Substitutions in a minibinder against an InsQ/TnpB endonuclease

The target was an RNA-guided endonuclease of the InsQ/TnpB family from Bacillota.

Target sequence: MIRAKKVRLCPTKEQEKQLWQSSGTARWIFNWTLKMQEMNHRFGGKFISNNDLRKHITKMKKRPKYVWLNNVSNNIAKQAVKDACDAYKKWFNSMTGKSCLKAEKTRFKSRKKSKPAFYNDTIKLKVKPKSVLLEKIGWVKTSEQLPMNRKYSNPRVSFDGKYWYISVGIDEEQPSTALNR

Starting binder: MTREERIKRNARRVLELYRQGEITDHLDVIEELLDALDDDDDDDDDDAESFFDRLARAFRRAREEQ

The predicted pose of the binder on its target:
Amino acid sequence: MIRAKKVRLCPTKEQEKQLWQSSGTARWIFNWTLKMQEMNHRFGGKFISNNDLRKHITKMKKRPKYVWLNNVSNNIAKQAVKDACDAYKKWFNSMTGKSCLKAEKTRFKSRKKSKPAFYNDTIKLKVKPKSVLLEKIGWVKTSEQLPMNRKYSNPRVSFDGKYWYISVGIDEEQPSTALNR
Amino acid sequence: MTREERIKRNARRVLELYRQGEITDHLDVIEELLDALDDDDDDDDDDAESFFDRLARAFRRAREEQ
Repeated sequence: MIRAKKVRLCPTKEQEKQLWQSSGTARWIFNWTLKMQEMNHRFGGKFISNNDLRKHITKMKKRPKYVWLNNVSNNIAKQAVKDACDAYKKWFNSMTGKSCLKAEKTRFKSRKKSKPAFYNDTIKLKVKPKSVLLEKIGWVKTSEQLPMNRKYSNPRVSFDGKYWYISVGIDEEQPSTALNR
Repeated sequence: MTREERIKRNARRVLELYRQGEITDHLDVIEELLDALDDDDDDDDDDAESFFDRLARAFRRAREEQ
């Protein structure tokens, strides 16, 4: 009963800058998390939990070098860390017993191959006629109406090479005609 | 100074701070080592792999001494 819905965004110039910033930050955090996990493993440490990495990022945001991390939603960072930890754990477990020194490019999100994308918090997603509220970006116009007054799940914003889109899971009741009541 | 020489110098400094007790948080050490090795936009670096192995060994010894 959950259907995926993908709708094209129509951002302003300023909103598009924020979309690029958000997706670039999400990719950076994903790759940074993989580097932290890999470096920690090489140093004999155990897998680092999502929570420990999130706490560390919160501390990093106070350093001048990393203050730019505050420019995007904290939920983008949270999800990017989780996605990277999940990917690292799955990949490492599948490679148990093998030396895998040469697989680094398949583990990192390269600027050339990965689609720009980021998570928007499900609770903070709001929908009105031909607009969606993106956290820290504002109301962004859409090319068509995203179904309103629904239970949404896992909102993701992405760029396909030409346009920006929002994809969401929607929990919809089956539409019925008067004959099926 | 070459990129590699700068990376090695910064990494040695971080490990010395860890051995002296100036840096005590494990994740802070790893972050500082990543900063020392972070050289954006470079291609593959086979020397980096050997360097990471040497650093990992030194770091484990420093942890055991604490």

Every structure and binding outcome described here was computed, and none was measured.

The first variant, E49H, came out level with the starting design in the prediction. E49, in the binder's third helix, had formed a salt bridge with target R42. Histidine found no lasting partner and the binder settled somewhat differently, so that bridge appeared dispensable. The starting design remained the baseline.

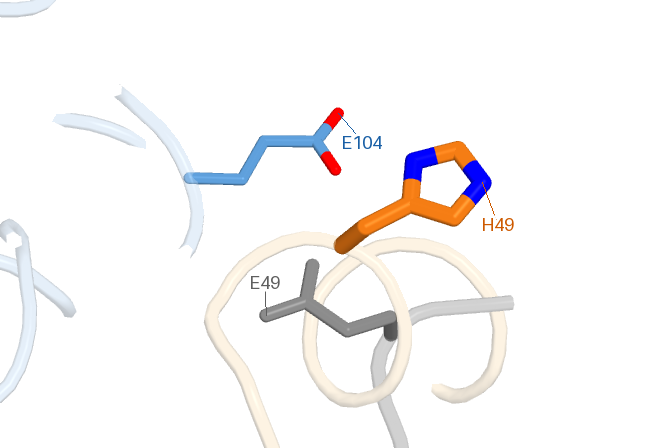
E49H near target E104, with the old binder laid onto the new pose; in close-ups the old side chain is gray, the new one orange and target residues blue. These views use one predicted model apiece and draw its polar contacts as dashes; a bond that most other predictions lack is treated as absent in the text.

F59Y, further along that helix, was predicted to stabilize the complex greatly and became the baseline. Tyrosine lay against target F43, as phenylalanine had, while binder L33 gained contact with target M39 and binder F52 with F43. The added hydroxyl had no evident partner, so the benefit may have come from a better seating of the helices around F43.

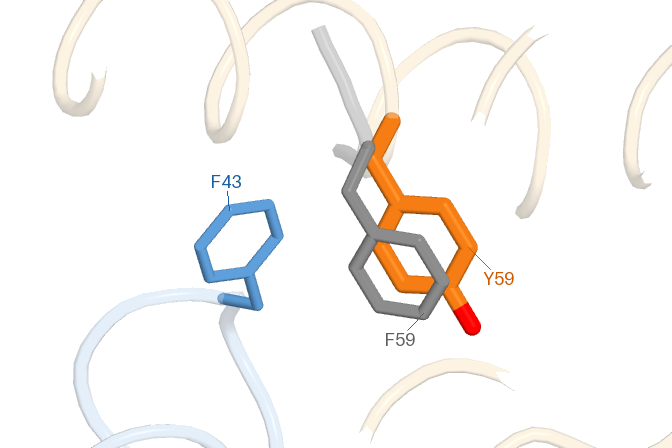
F59Y with target F43.

F52L came out ahead in the prediction and was carried forward too. The binder's phenylalanine had touched target R42 and F43; leucine kept only R42, and binder L33 lost its contact with target M39. Perhaps a smaller aliphatic group fitted more comfortably beside the arginine, but the lost contacts did not explain the gain.

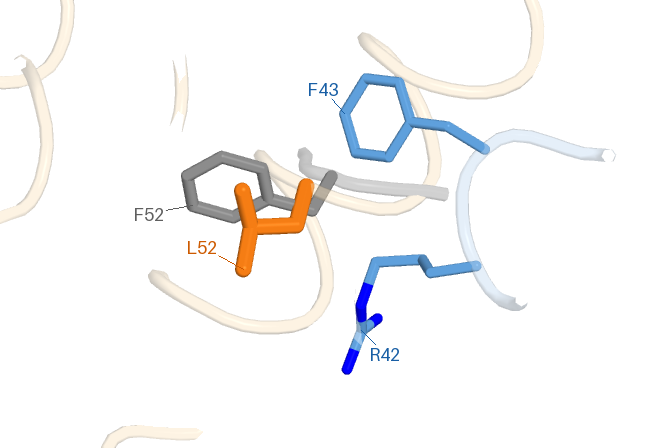
F52L with target R42 and F43.

A48I was predicted to stabilize the complex further and joined the baseline. Neither residue at this third-helix position made a persistent contact with the target, although binder D39, in the preceding loop, gained a salt bridge with target K35. The effect was presumably indirect, with isoleucine perhaps steadying the binder near that loop.

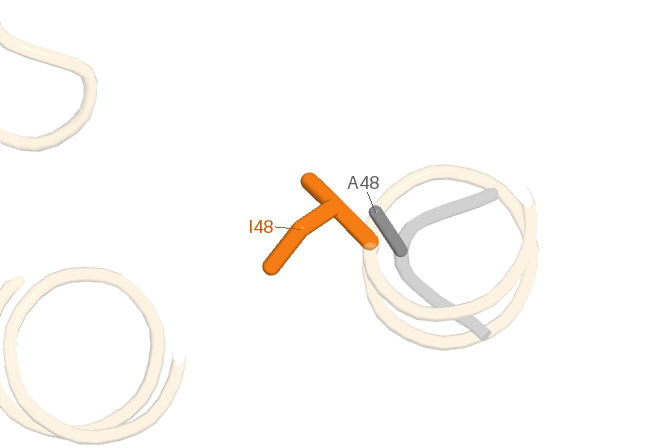
A48I, with no target residue close enough to draw.

In the second helix, L27I fell far behind the baseline in the prediction. Leucine had fitted against target M36, I48 and H56; isoleucine gave up M36 and touched target D52. Binder E31 traded its hydrogen bond to H56 for packing against H56 and M36, binder D28 took up a hydrogen bond to H56, and binder E32 lost its salt bridge with target R63. Moving the side-chain branch closer to the backbone seemed enough to disturb the whole patch.

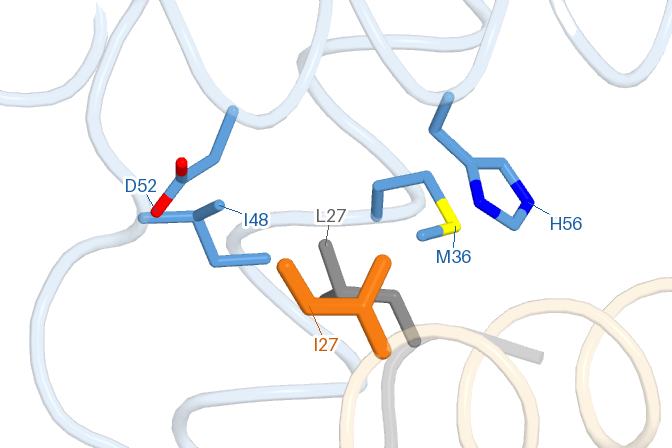
L27I with target M36, I48, D52 and H56.

D45E was predicted to destabilize the complex. The position lay in the binder's acidic loop, and neither residue engaged the target consistently. The charge was unchanged, and the contacts offered no explanation for the cost of an extra methylene.

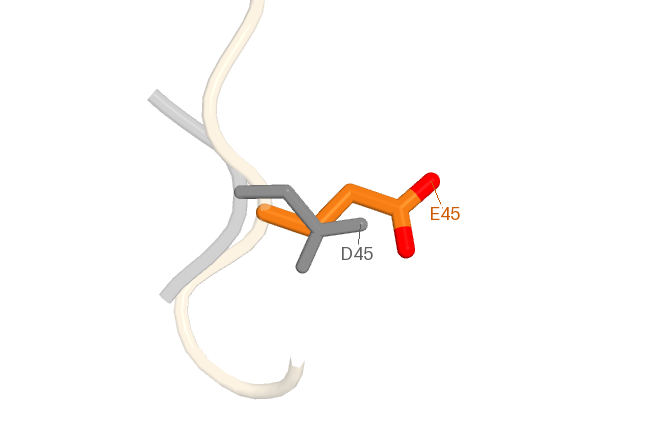
D45E, with no target residue within drawing range.

With L55A, the prediction put the variant far behind. Alanine still reached target F43 from the third helix, as leucine had, but the salt bridge from binder D39 to target K35 disappeared. A methyl group buries much less surface than leucine, so simply touching the ring was probably not enough.

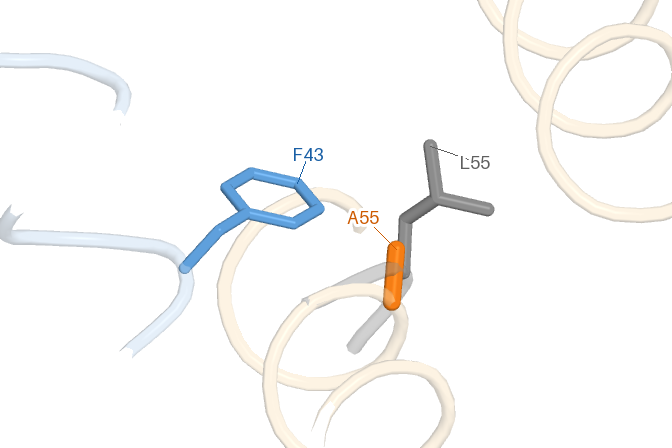
L55A with target F43.

I30M made no appreciable difference to the prediction, and isoleucine stayed. From the middle of the second helix, both side chains contacted target M36, M39, N40 and F43. This largely nonpolar patch apparently accepted a flexible hydrophobic residue as readily as a branched one.

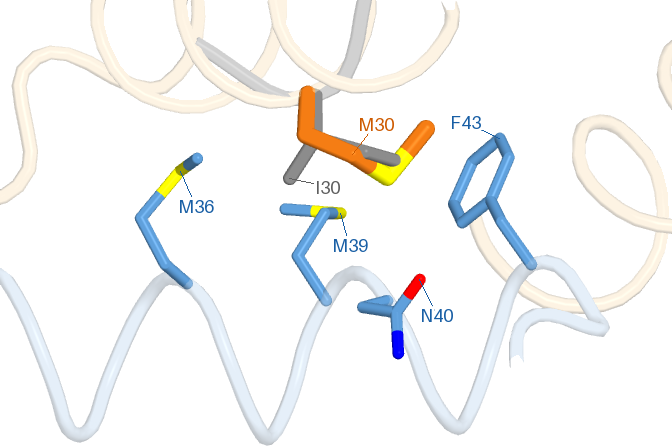
I30M with target M36, M39, N40 and F43.

L55W came out behind the baseline in the prediction. Tryptophan maintained the contact with target F43, and binder L27 picked up target D52, but binder L34 lost target M39 and binder R60 lost target G44. The bulky indole may have kept the neighboring surfaces from closing. With the alanine result, this suggested a site sensitive to size in both directions.

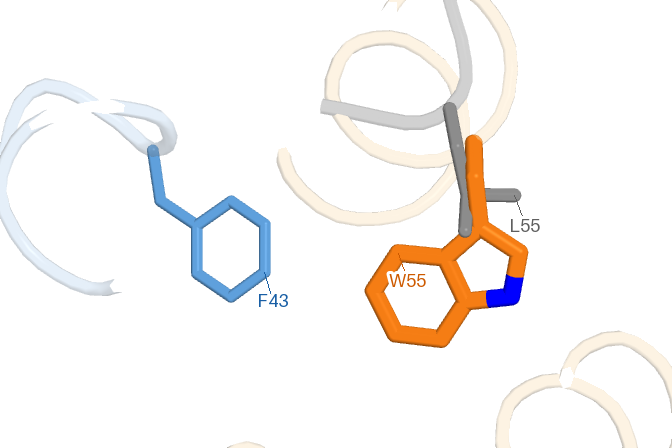
L55W with target F43.

L27R was predicted to destabilize the complex. Arginine kept target M36 and formed a salt bridge with target D52, but let go of target I48 and H56. The binder repositioned, bringing its H26 against target F43 and its L52 against target E38 and M39. Meanwhile binder L55, R60 and D39 lost their links to target F43, G44 and K35, respectively. The new charge pair apparently could not replace leucine's fit, which isoleucine had also failed to reproduce.

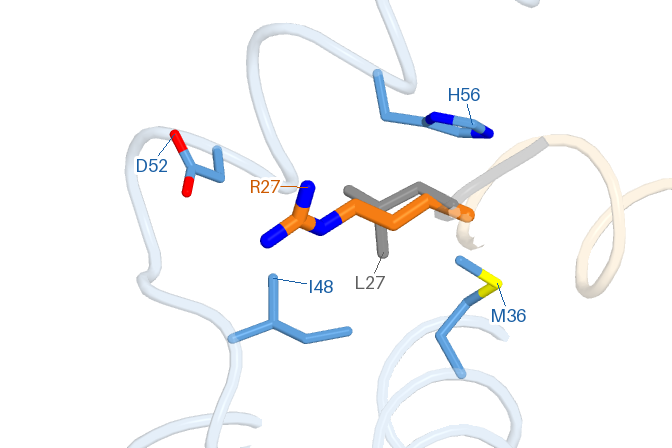
L27R with target M36, I48, D52 and H56.

L55R left the variant far behind in the prediction. Where leucine had rested against target F43, arginine gave no reliable placement of the binder, so its contacts could not be interpreted. A long, charged side chain was plausibly a poor match for this nonpolar site.

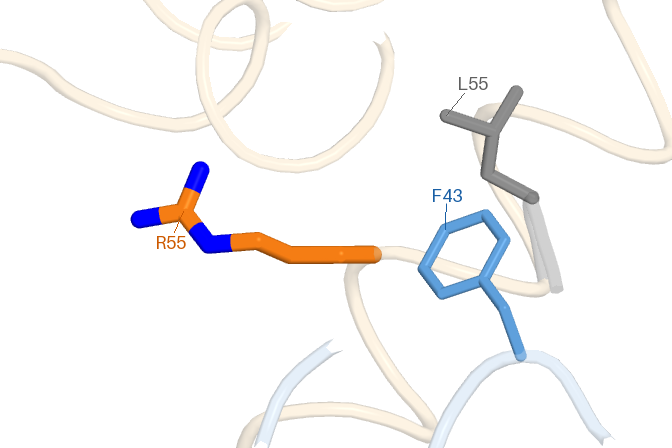
L55R with target F43, the variant laid onto the earlier design's pose.

L55G was predicted to destabilize the complex severely. Glycine only grazed target F43, and the binder moved, bringing its I48 against target F108 while losing the contacts of its D39 with target K35 and its R60 with target G44. Glycine both removes the side chain and favors helix poorly, and either could have contributed.

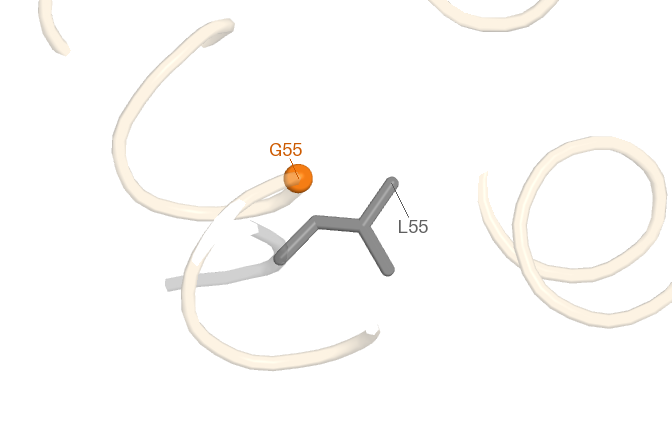
L55G, with the old binder laid onto the new pose and no target residue near enough to draw.

One position along, A56M came out behind in the prediction. Alanine had nestled against target R42 and F43, whereas methionine touched only F43. Binder R60 also lost its hydrogen bond to the R42 backbone and its contact with target G44. A small side chain here probably let the third helix approach the target closely.

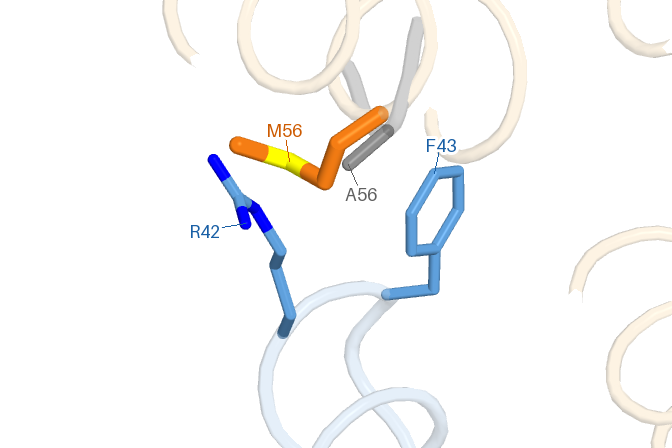
A56M with target R42 and F43.

D38E left the prediction essentially unchanged and was not kept. Neither acid at this binder loop position had a regular partner on the target, consistent with an exposed site that tolerated the extra length.

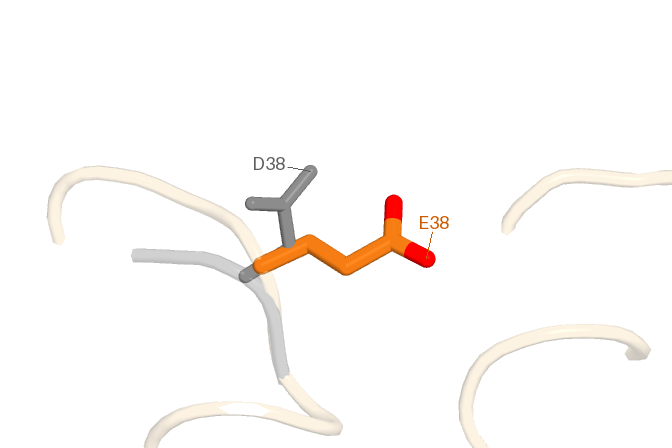
D38E, with no target residue close enough to show.

E49R also came out even with the baseline in the prediction and was set aside. By now the binder's glutamate formed salt bridges with target R42 and K105, whereas arginine merely brushed R42. That even charge reversal was tolerated agreed with the histidine result: these bridges seemed to add little, perhaps because water competed for the charges.

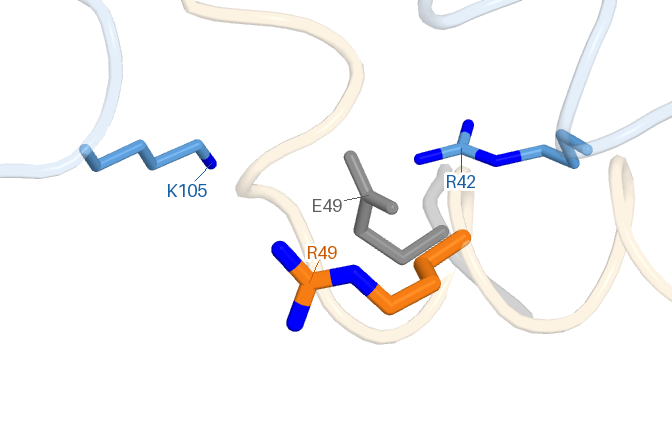
E49R with target R42 and K105.

D35I was predicted neither to stabilize nor to destabilize the complex, so aspartate stayed. At the end of the binder's second helix, it had made salt bridges with target R63 and K65 and a hydrogen bond to target Y66. Isoleucine simply leaned against K65. Either the polar network was worth little, or nonpolar contact with the lysine made up for it.

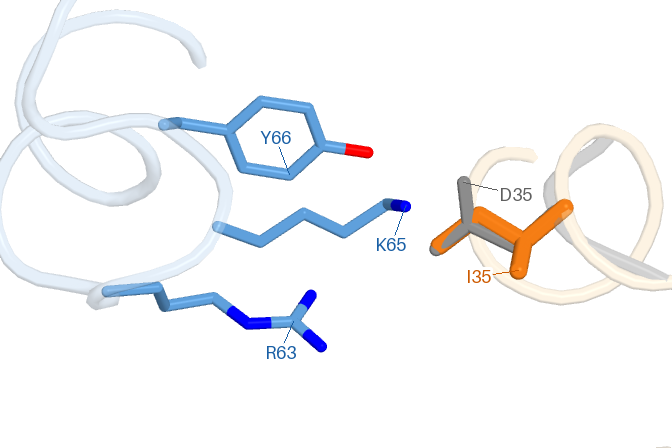
D35I with target R63, K65 and Y66.

R60I finished level with the baseline in the prediction and was not adopted. Isoleucine preserved arginine's contacts with target F43 and G44 but could not hydrogen bond to the target R42 backbone. The salt bridges from binder E32 to target R63 and binder D39 to target K35 also vanished. Covering the F43 region apparently mattered more than these polar links.

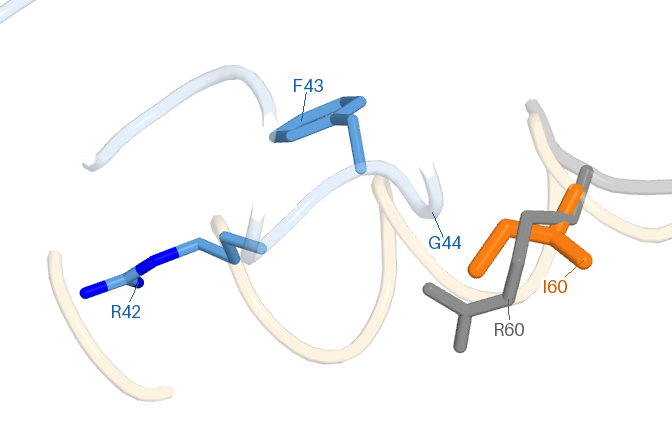
R60I with target R42, F43 and G44.

The best design overall was A48I+F52L+F59Y, which came out far ahead of the starting binder in the prediction and had a confidently modelled interface.

Final binder: MTREERIKRNARRVLELYRQGEITDHLDVIEELLDALDDDDDDDDDDIESFLDRLARAYRRAREEQ

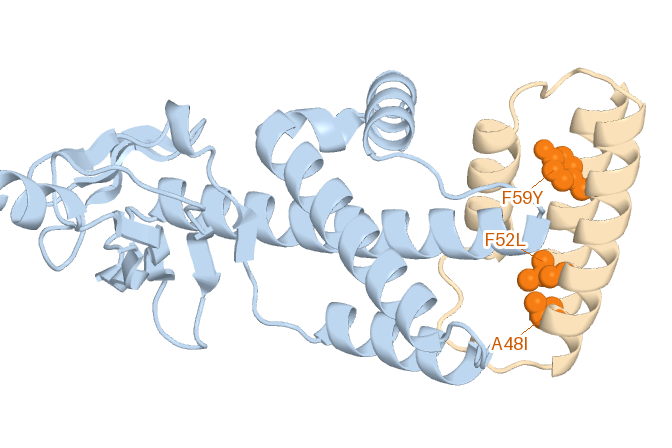
The final complex, with the target pale blue, the binder pale orange and side chains that differ from the start as orange spheres.

The predictions favored a closely fitted hydrophobic face against target M36, M39 and F43. On the binder's second helix, this meant leucine at 27, spanning target M36, I48 and H56, and isoleucine or methionine at 30, supported by the untested L33 and L34. On the third helix, it meant leucine at 55, a small alanine at 56 and tyrosine at 59 around target F43. Leucine was preferred to phenylalanine at 52, beside target R42, and isoleucine to alanine at 48, away from direct contact.

Acidic binder residues complemented the target's surrounding lysines and arginines, but the polar contacts of binder positions 35, 49 and 60 could each be given up without a clear predicted cost. The substitutions to avoid were isoleucine or arginine at 27, a much smaller, bulkier or charged residue at 55, methionine at 56 and, for no visible reason, glutamate at 45. Overall, the predictions favored side-chain size and shape at the hydrophobic center over any salt bridge tested around it.